The target is a protein containing a PD(D/E)XK endonuclease domain, and the binder is a 71-residue minibinder.

Target sequence: MIYHDRGAASELFAASQFAGRGYQVYFPAMTQSKSDFIAEVDGVLKKVQVKTGCRFNPKYPHLLQIRLGGCGRTRYSKGYFDLLVIVKGTRMWVIPTDVVDITQCSMSFATENVSGRKLKVDLTQYEWRTQWPRL

Starting binder: MRRRRETIRLRVLRRVDGRLEWSEREVTATPADIDPGAISIGDPDASPREILRALAAHPRFRAQAEAALRS

Here is the predicted structure of the unmutated complex.
């Protein structure tokens, strides 16, 4: 499996979830744009970046990691995108970038409420609920 | 820098007679946010899988949409 193919599948999975809830989704005309797509949320255009969550430590299956930048890449600047979307299997989390530091190289997340609020980001409050129909 | 809203043309996935179909539509937006020729989707009556199937019919998205449908 090529990492590129998994990332692109996560992007369209996320876009379909937004579109299916009635948010208008816009894909850039060029496939090399800075954001993966734009979602119109309550009349406001939100730049969306989608990342595939990776389990990095099998002892802690509730922790996911994503890479943002660094290590031979340009770091994201503050405000580069508005929503960070993490996909793992059929689960998805939507995180406003005003509550996370997107300029860092990578991030780790708790997907279950197991250890309280000492973690950098607790994903449980940002999980996308698939209850239909929901706007 | 001042942001201006303009009329731009998009390719849009819309429901027509019960089927999702591709068409073109003009919208008012800031070009820095939505570039001309962007592709738009959104339908509160469509399921995510129905949307992915329509995307799989589009040459730009076929491979990625098919992969998403398998996951």
């Amino acid at each position: 499996m090529i990492y590129h193919d998994r990332g692109a599948a996560s992007e369209l999975f996320a876009a379909s979830q937004f579109a299916g809830r009635g948010y208008q989704v816009y894909f850039p005309a060029m496939t090399q744009s800075k954001s993966d797509f734009i979602a119109e949320v309550d009349g406001v255009l939100k730049k969306v970046q989608v990342k595939t969550g990776c389990r990095f430590n099998p002892k802690y299956p509730h922790l996911l990691q994503i890479r943002l930048g660094g290590c031979g890449r340009t770091r994201y600047s503050k405000g580069y995108f508005d929503l960070l979307v993490i996909v793992k299997g059929t689960r998805m989390w939507v995180i406003p970038t005003d509550v996370v530091d997107i300029t860092q190289c990578s991030m780790s997340f708790a997907t279950e409420n197991v250890s309280g609020r000492k973690l950098k980001v607790d994903l449980t409050q940002y999980e996308w609920r698939t209850q239909w129909p929901r706007l | 820098m001042r942001r201006r809203r303009e009329t731009i043309r998009l390719r849009v996935l819309r429901r027509v007679d019960g089927r999702l179909e591709w068409s073109e539509r003009e919208v008012t937006a800031t070009p820095a946010d939505i570039d001309p020729g962007a592709i738009s989707i959104g339908d509160p009556d469509a399921s995510p899988r129905e949307i992915l199937r329509a995307l799989a019919a589009h040459p730009r998205f076929r491979a990625q949409a098919e992969a998403a449908l398998r996951s």

The site combines a helix, carrying the target's A9, L12, S16 and A19, with a strand running from Q24 to F27. The binder pairs its third strand with that strand, through backbone hydrogen bonds from its I39 and I41, and lays two helices against the target's helix. Plausible as they may seem, all structures and binding effects here are computed, not measured.

## Design 1: positions 37 and 60

The binder changes from G to D at position 37 and R to H at 60. G37 grazes the target's A29, while R60 hydrogen-bonds to the backbone of target P28.

In the prediction, this variant looks like a far worse binder than the start, which stays. No reliable pose emerges. Histidine may be too short to reach P28, or the loop may need glycine's flexibility.

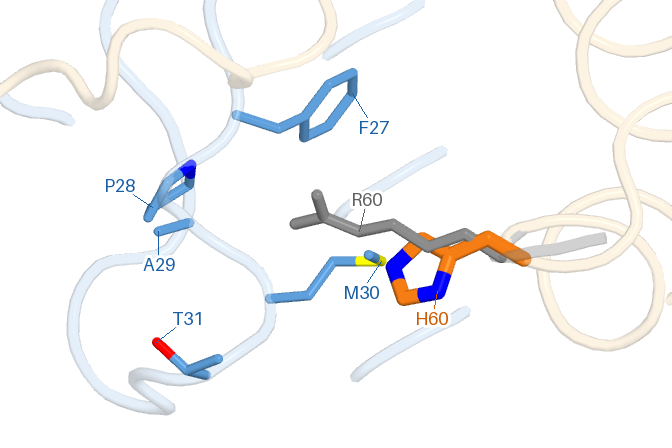
R to H at position 60 near target F27, P28 and A29, with the old side chain gray, the new one orange and target residues blue. These views use one predicted model apiece and draw its polar contacts as dashes; only those that persist from model to model count as bonds in the text.

## Design 2: positions 68 and 71

The replacements are A to V at position 68 and S to Q at 71. A68, in the second helix, rests on target A9; S71 has no steady partner.

Modelled binding rises, making this the best design so far, and both replacements carry forward. V68 keeps A9 and adds the target's F13 and W132, while Q71 brushes F13, G89 and W132. Valine's extra methyl groups plausibly fill space beside the aromatic rings, though glutamine may contribute too.

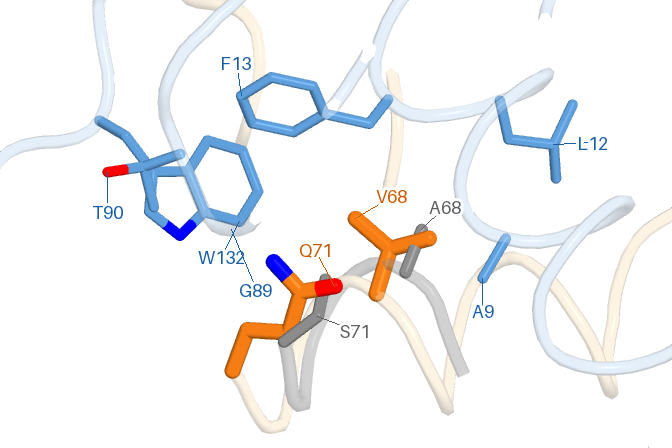
A to V at position 68 and S to Q at 71, with target A9, F13, G89 and W132.

## Design 3: positions 48 and 71

Next come P to R at position 48 and Q to R at 71. P48, in the first helix, sits against target S16, Q17, Q131 and W132; Q71 lightly touches F13, G89 and W132.

According to the prediction, the pair makes the binder much worse at holding the target, and design 2 stays. With no trustworthy pose, one guess is that a long, charged arginine cannot fit where compact proline does.

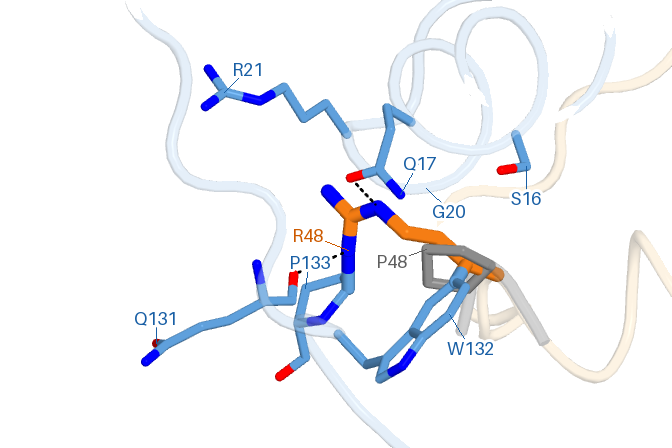
P to R at position 48, with target S16, Q17, Q131 and W132.

## Design 4: positions 46, 55 and 64

This design has A to I at position 46, L to E at 55 and Q to R at 64. A46 skims target G20, L55 skims F27, and Q64 lies against A8 and L12.

The predicted effect is strongly affinity-reducing, and the model settles on no convincing complex. Placing charges beside the target's hydrophobic F27 and L12 may be costly.

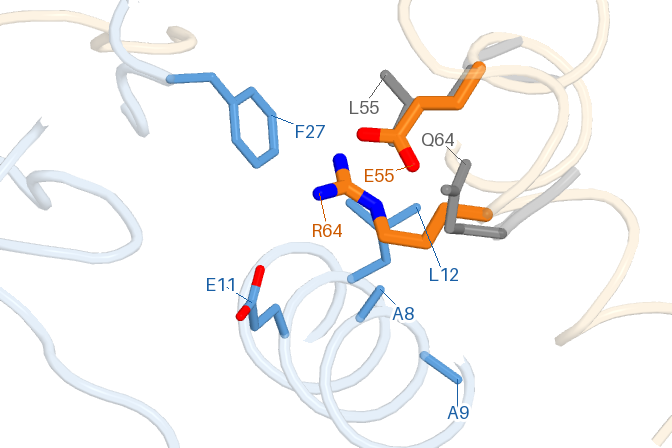
Q to R at position 64 and L to E at 55, laid onto the earlier pose near target A8, L12 and F27.

## Design 5: positions 35 and 61

Here we have D to E at position 35 and F to V at 61. D35 touches target A29 and hydrogen-bonds to its backbone; F61 presses against L12 and F27.

These replacements yield a much looser predicted binder than design 2. E35 keeps the hydrogen bond and shifts its packing to target P28, but V61 hardly reaches L12 and loses F27. The binder's S40 also loses its bond to target V25. Valine probably leaves a hydrophobic gap that the ring fills.

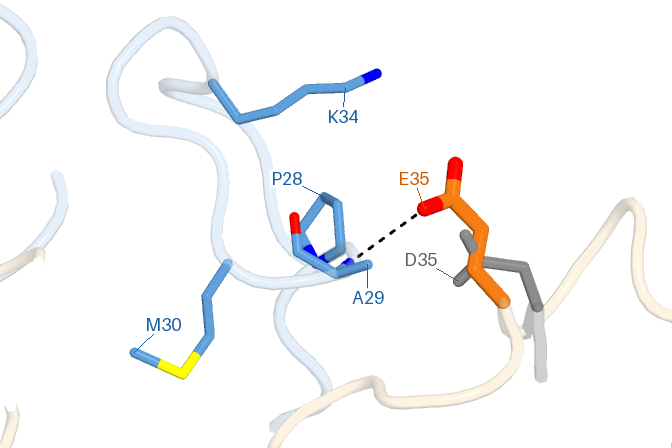
D to E at position 35, with target P28, A29 and M30.

## Design 6: positions 33, 35 and 40

The changes are D to W at position 33, D to M at 35 and S to H at 40. D33 grazes target I38 and L45, and D35 bonds to A29. S40 touches Y26 and hydrogen-bonds to Q24 and the V25 backbone.

The modelled interface binds worse, so design 2 remains. W33 settles onto I38 and L45, and H40 keeps Y26 and the Q24 bond, but not the V25 bond. M35 has no steady contact, the binder's I34 leaves L45, and its I41 loses a bond to Q24. The added packing apparently cannot cover these losses.

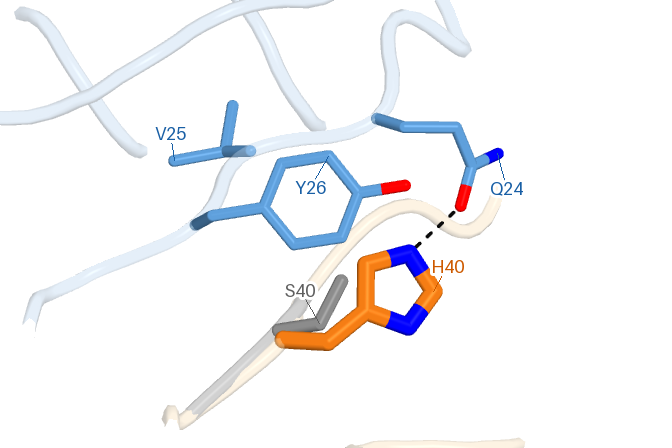
S to H at position 40, with target Q24, V25 and Y26.

## Design 7: positions 38 and 51

The binder takes A to G at position 38 and I to K at 51. A38 brushes target F27, P28 and A29, and I51 rests on A19.

This looks like a far worse binder in the model, which cannot place it with confidence. Lysine may bury a charge against A19, and glycine may loosen the loop leading into the paired strand.

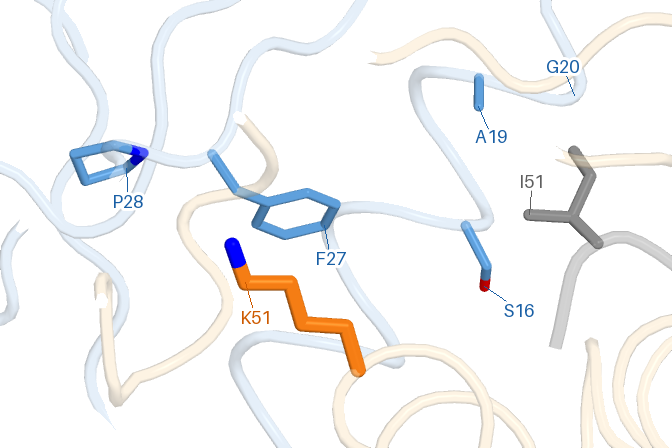
I to K at position 51, laid onto the earlier pose near target S16, A19 and G20.

## Design 8: positions 49 and 61

R to K at position 49 accompanies F to V at 61. R49 lies against target W132 and L135 and hydrogen-bonds to the P133 backbone; F61 covers L12 and F27.

Computed binding drops sharply. K49 retains only W132, and V61 again just skims L12. Lysine keeps the charge but lacks arginine's flat, hydrogen-bonding tip, although the valine shared with design 5 could explain much of the drop.

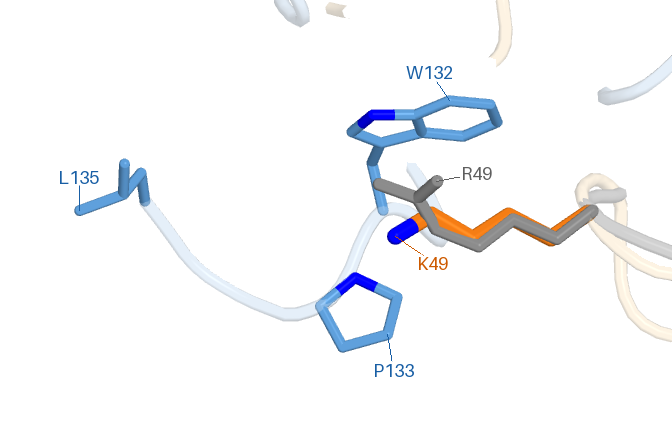
R to K at position 49, with target W132, P133 and L135.

## Design 9: positions 41, 49 and 61

This one combines I to L at position 41, R to E at 49 and F to Y at 61. I41 nestles among target A19, V25 and F27, R49 holds W132, P133 and L135, and F61 meets L12 and F27.

The prediction makes the binder much worse at holding the target, with no dependable pose. A reshaped strand residue, a reversed charge and a hydroxyl in a hydrophobic spot are all possible causes.

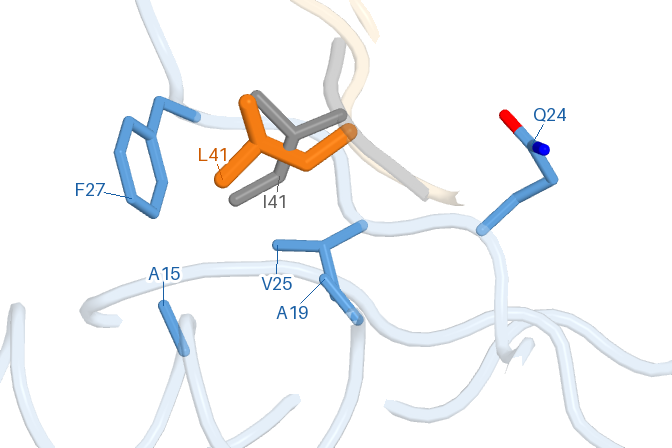
I to L at position 41, with target A19, V25 and F27.

## Design 10: positions 36 and 41

The replacements are P to A at position 36 and I to Y at 41. P36 grazes target A29. Besides its side-chain packing, I41 makes backbone hydrogen bonds to Q24 and V25.

The computed verdict is strongly affinity-reducing. A36 still grazes A29, which the binder's R60 now touches, but Y41 only brushes A19 and Q24. Both S40 and position 41 lose their bonds to V25, suggesting that tyrosine is too bulky and pries the strands apart.

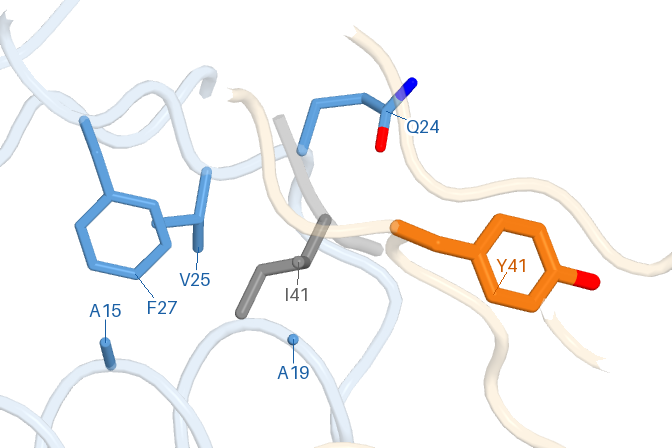
I to Y at position 41, with target A19, Q24, V25 and F27.

## Design 11: positions 10 and 43

Now L becomes F at position 10, and D becomes A at 43. L10 leans on target Y26, and D43 shares a backbone hydrogen bond with A19.

The result is a far looser predicted binder than design 2. F10 still meets Y26, while A43 loses the bond and merely skims A19 and G20. Aspartate may help shape this loop, though the contacts do not settle the cause.

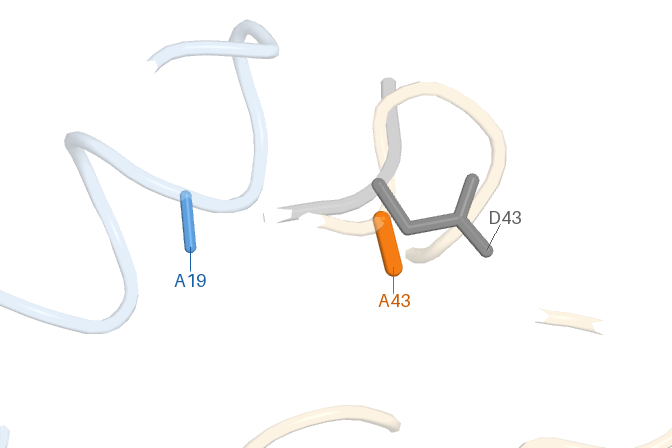
D to A at position 43, beside target A19.

## Design 12: positions 42 and 61

This design pairs G to S at position 42 with F to K at 61. G42 lightly touches target A19, Y23 and Q24; F61 sits on L12 and F27.

The interface is predicted to bind far worse, and no credible pose appears. A charged lysine in phenylalanine's hydrophobic seat is the likelier problem, but serine is not tested separately.

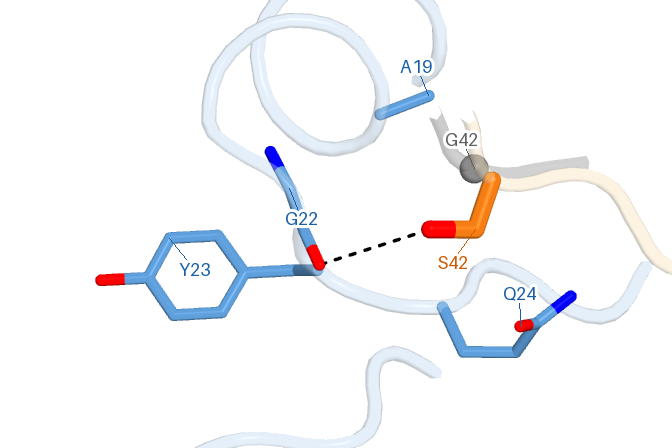
G to S at position 42, with target A19, Y23 and Q24.

## Design 13: positions 40, 42 and 64

The changes are S to A at position 40, G to L at 42 and Q to A at 64. S40 bonds to target Q24 and V25 and touches Y26, G42 makes only glancing contacts, and Q64 lies on A8 and L12.

This looks like a better binder than design 2 in the model, and all three replacements carry forward into the best design so far. A40 keeps Y26, L42 packs against Q24 and Y26, and A64 keeps A8 and L12. The binder's P44 moves from target G22 to A19, and its P48 gains G20.

Serine's hydrogen bonds disappear, as do the backbone bonds from binder I41 to Q24 and binder D43 to A19. Better nonpolar packing seems to outweigh them, though no single replacement can take the credit.

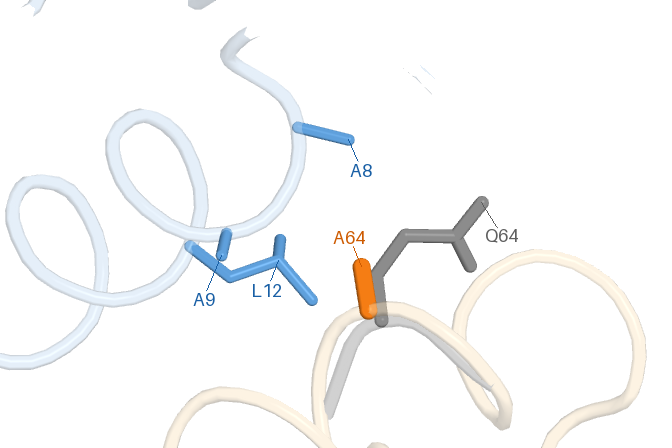
Q to A at position 64, with target A8, A9 and L12.

## Design 14: positions 8 and 34

I becomes V at both positions 8 and 34. I8 has no steady target contact, while I34 spans target Y26 and L45.

Modelled binding falls far below design 13, which stays. V8 remains off the interface, and V34 keeps only Y26. The binder's D35 loses its packing on A29, while its L55 gains L12. Valine may be too short to bridge to L45, or the change at 8 may disturb the binder's fold.

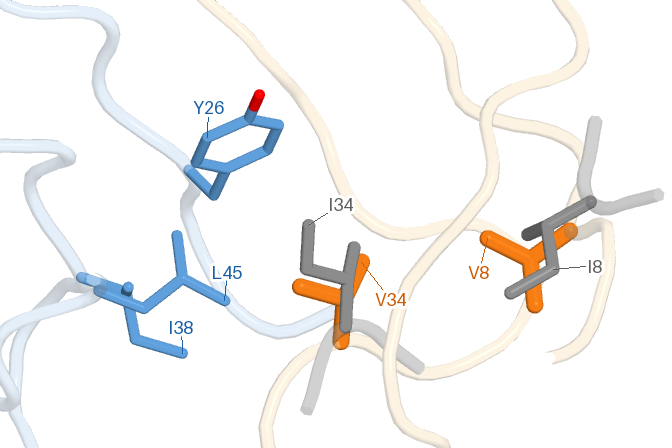
I to V at positions 34 and 8, with target Y26, I38 and L45.

## Design 15: positions 33 and 63

Here the replacements are D to I at position 33 and A to E at 63. D33 rests on target L45, and A63 has no regular partner.

According to the prediction, the binder holds the target less well than design 13. I33 still touches L45, E63 stays clear of the target, and the binder's P44 loses A19. These small shifts offer no clear explanation.

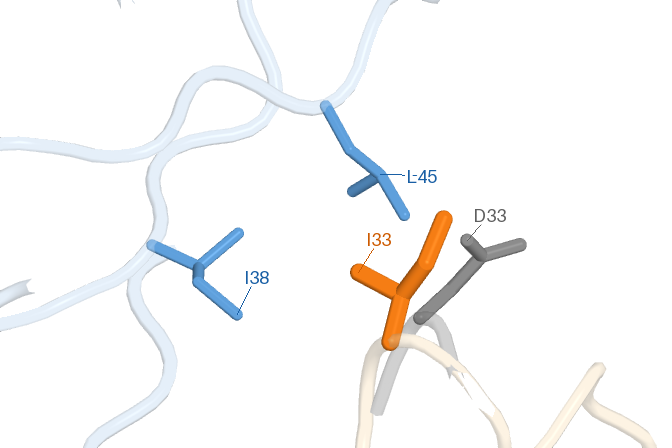
D to I at position 33, with target I38 and L45.

## Design 16: positions 40, 44 and 51

The binder takes A to F at position 40, P to L at 44 and I to L at 51. A40 sits on target Y26, while P44 and I51 both touch A19.

The predicted effect is strongly affinity-reducing. L51 keeps A19, but F40 only grazes V25 and Y26, and L44 has no steady contact. The binder's I41 loses A19 and its L42 loses Y26. The large ring may crowd the strand pairing, and losing proline may relax the loop.

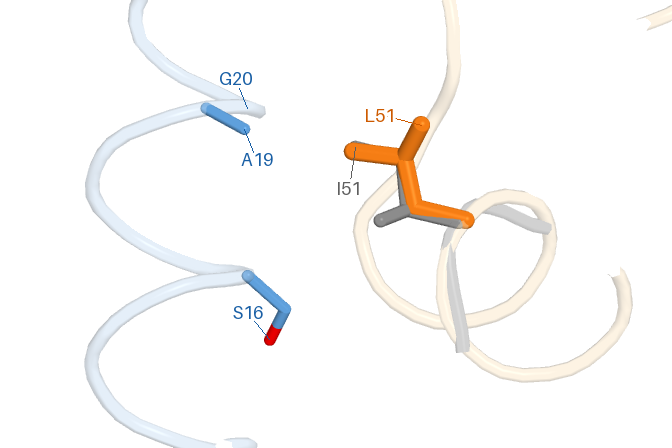
I to L at position 51, with target S16, A19 and G20.

## Design 17: positions 49 and 52

This design has R to Q at position 49 and L to Y at 52. R49 engages target W132, P133 and L135, and L52 fits among L12, S16 and W132.

The pair yields a much looser predicted binder, without a reliable pose. Tyrosine may overfill leucine's space, and glutamine may fall short of arginine's partners.

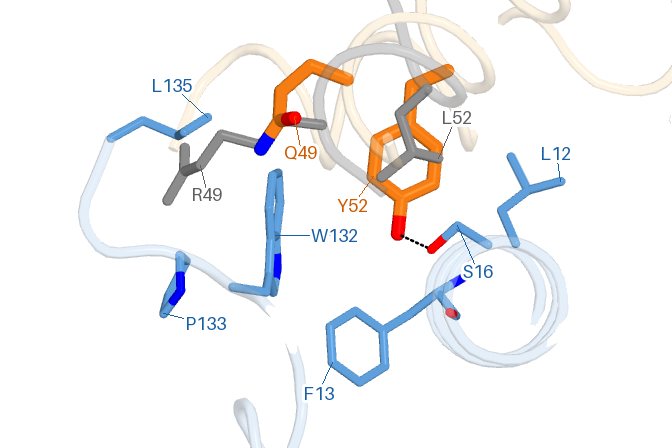
L to Y at position 52 and R to Q at 49, with target L12, S16, W132, P133 and L135.

## The resulting binder

Design 13 is the best overall, predicted to bind far better than the start, with a confidently modelled interface. It carries A40, L42, A64, V68 and Q71.

Final sequence: MRRRRETIRLRVLRRVDGRLEWSEREVTATPADIDPGAIAILDPDASPREILRALAAHPRFRAAAEAVLRQ

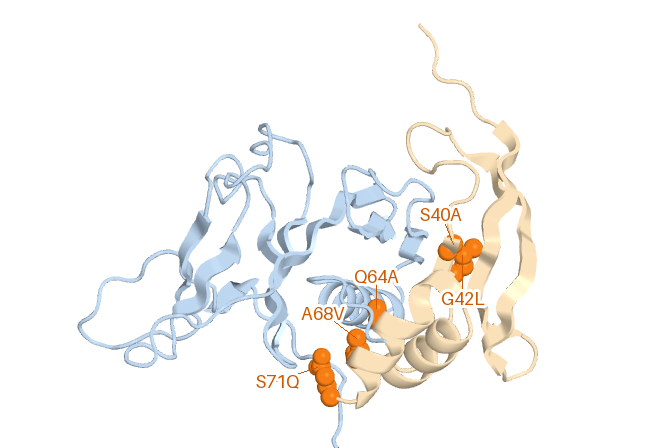
The final complex, with the target pale blue, the binder pale orange and side chains that differ from the start as orange spheres.

## What this target wants

The predictions favor a paired strand flanked by closely fitting nonpolar side chains. The binder's I39 and I41 make backbone bonds to target F27 and V25, with I41 also filling the space by A19. A small residue at binder position 40 and leucine at 42 suit target Y26. Binder I34 bridges Y26 and L45, and D35 bonds to the A29 backbone.

Along the target's helix, the predictions favor the binder's compact P48, aliphatic I51 and L52, aromatic F61, small A64 and V68 reaching F13 and W132. Binder R49 and R60 supply hydrogen bonds to the backbones of target P133 and P28.

The modelled results argue against rings at binder positions 40, 41 and 52, charges at 48, 51, 55, 61 and 64, and shorter side chains at 34, 49 and 61. Hydrophobic replacements at 33 bring no predicted gain. Since every design changes several residues, these preferences are inferences from combinations.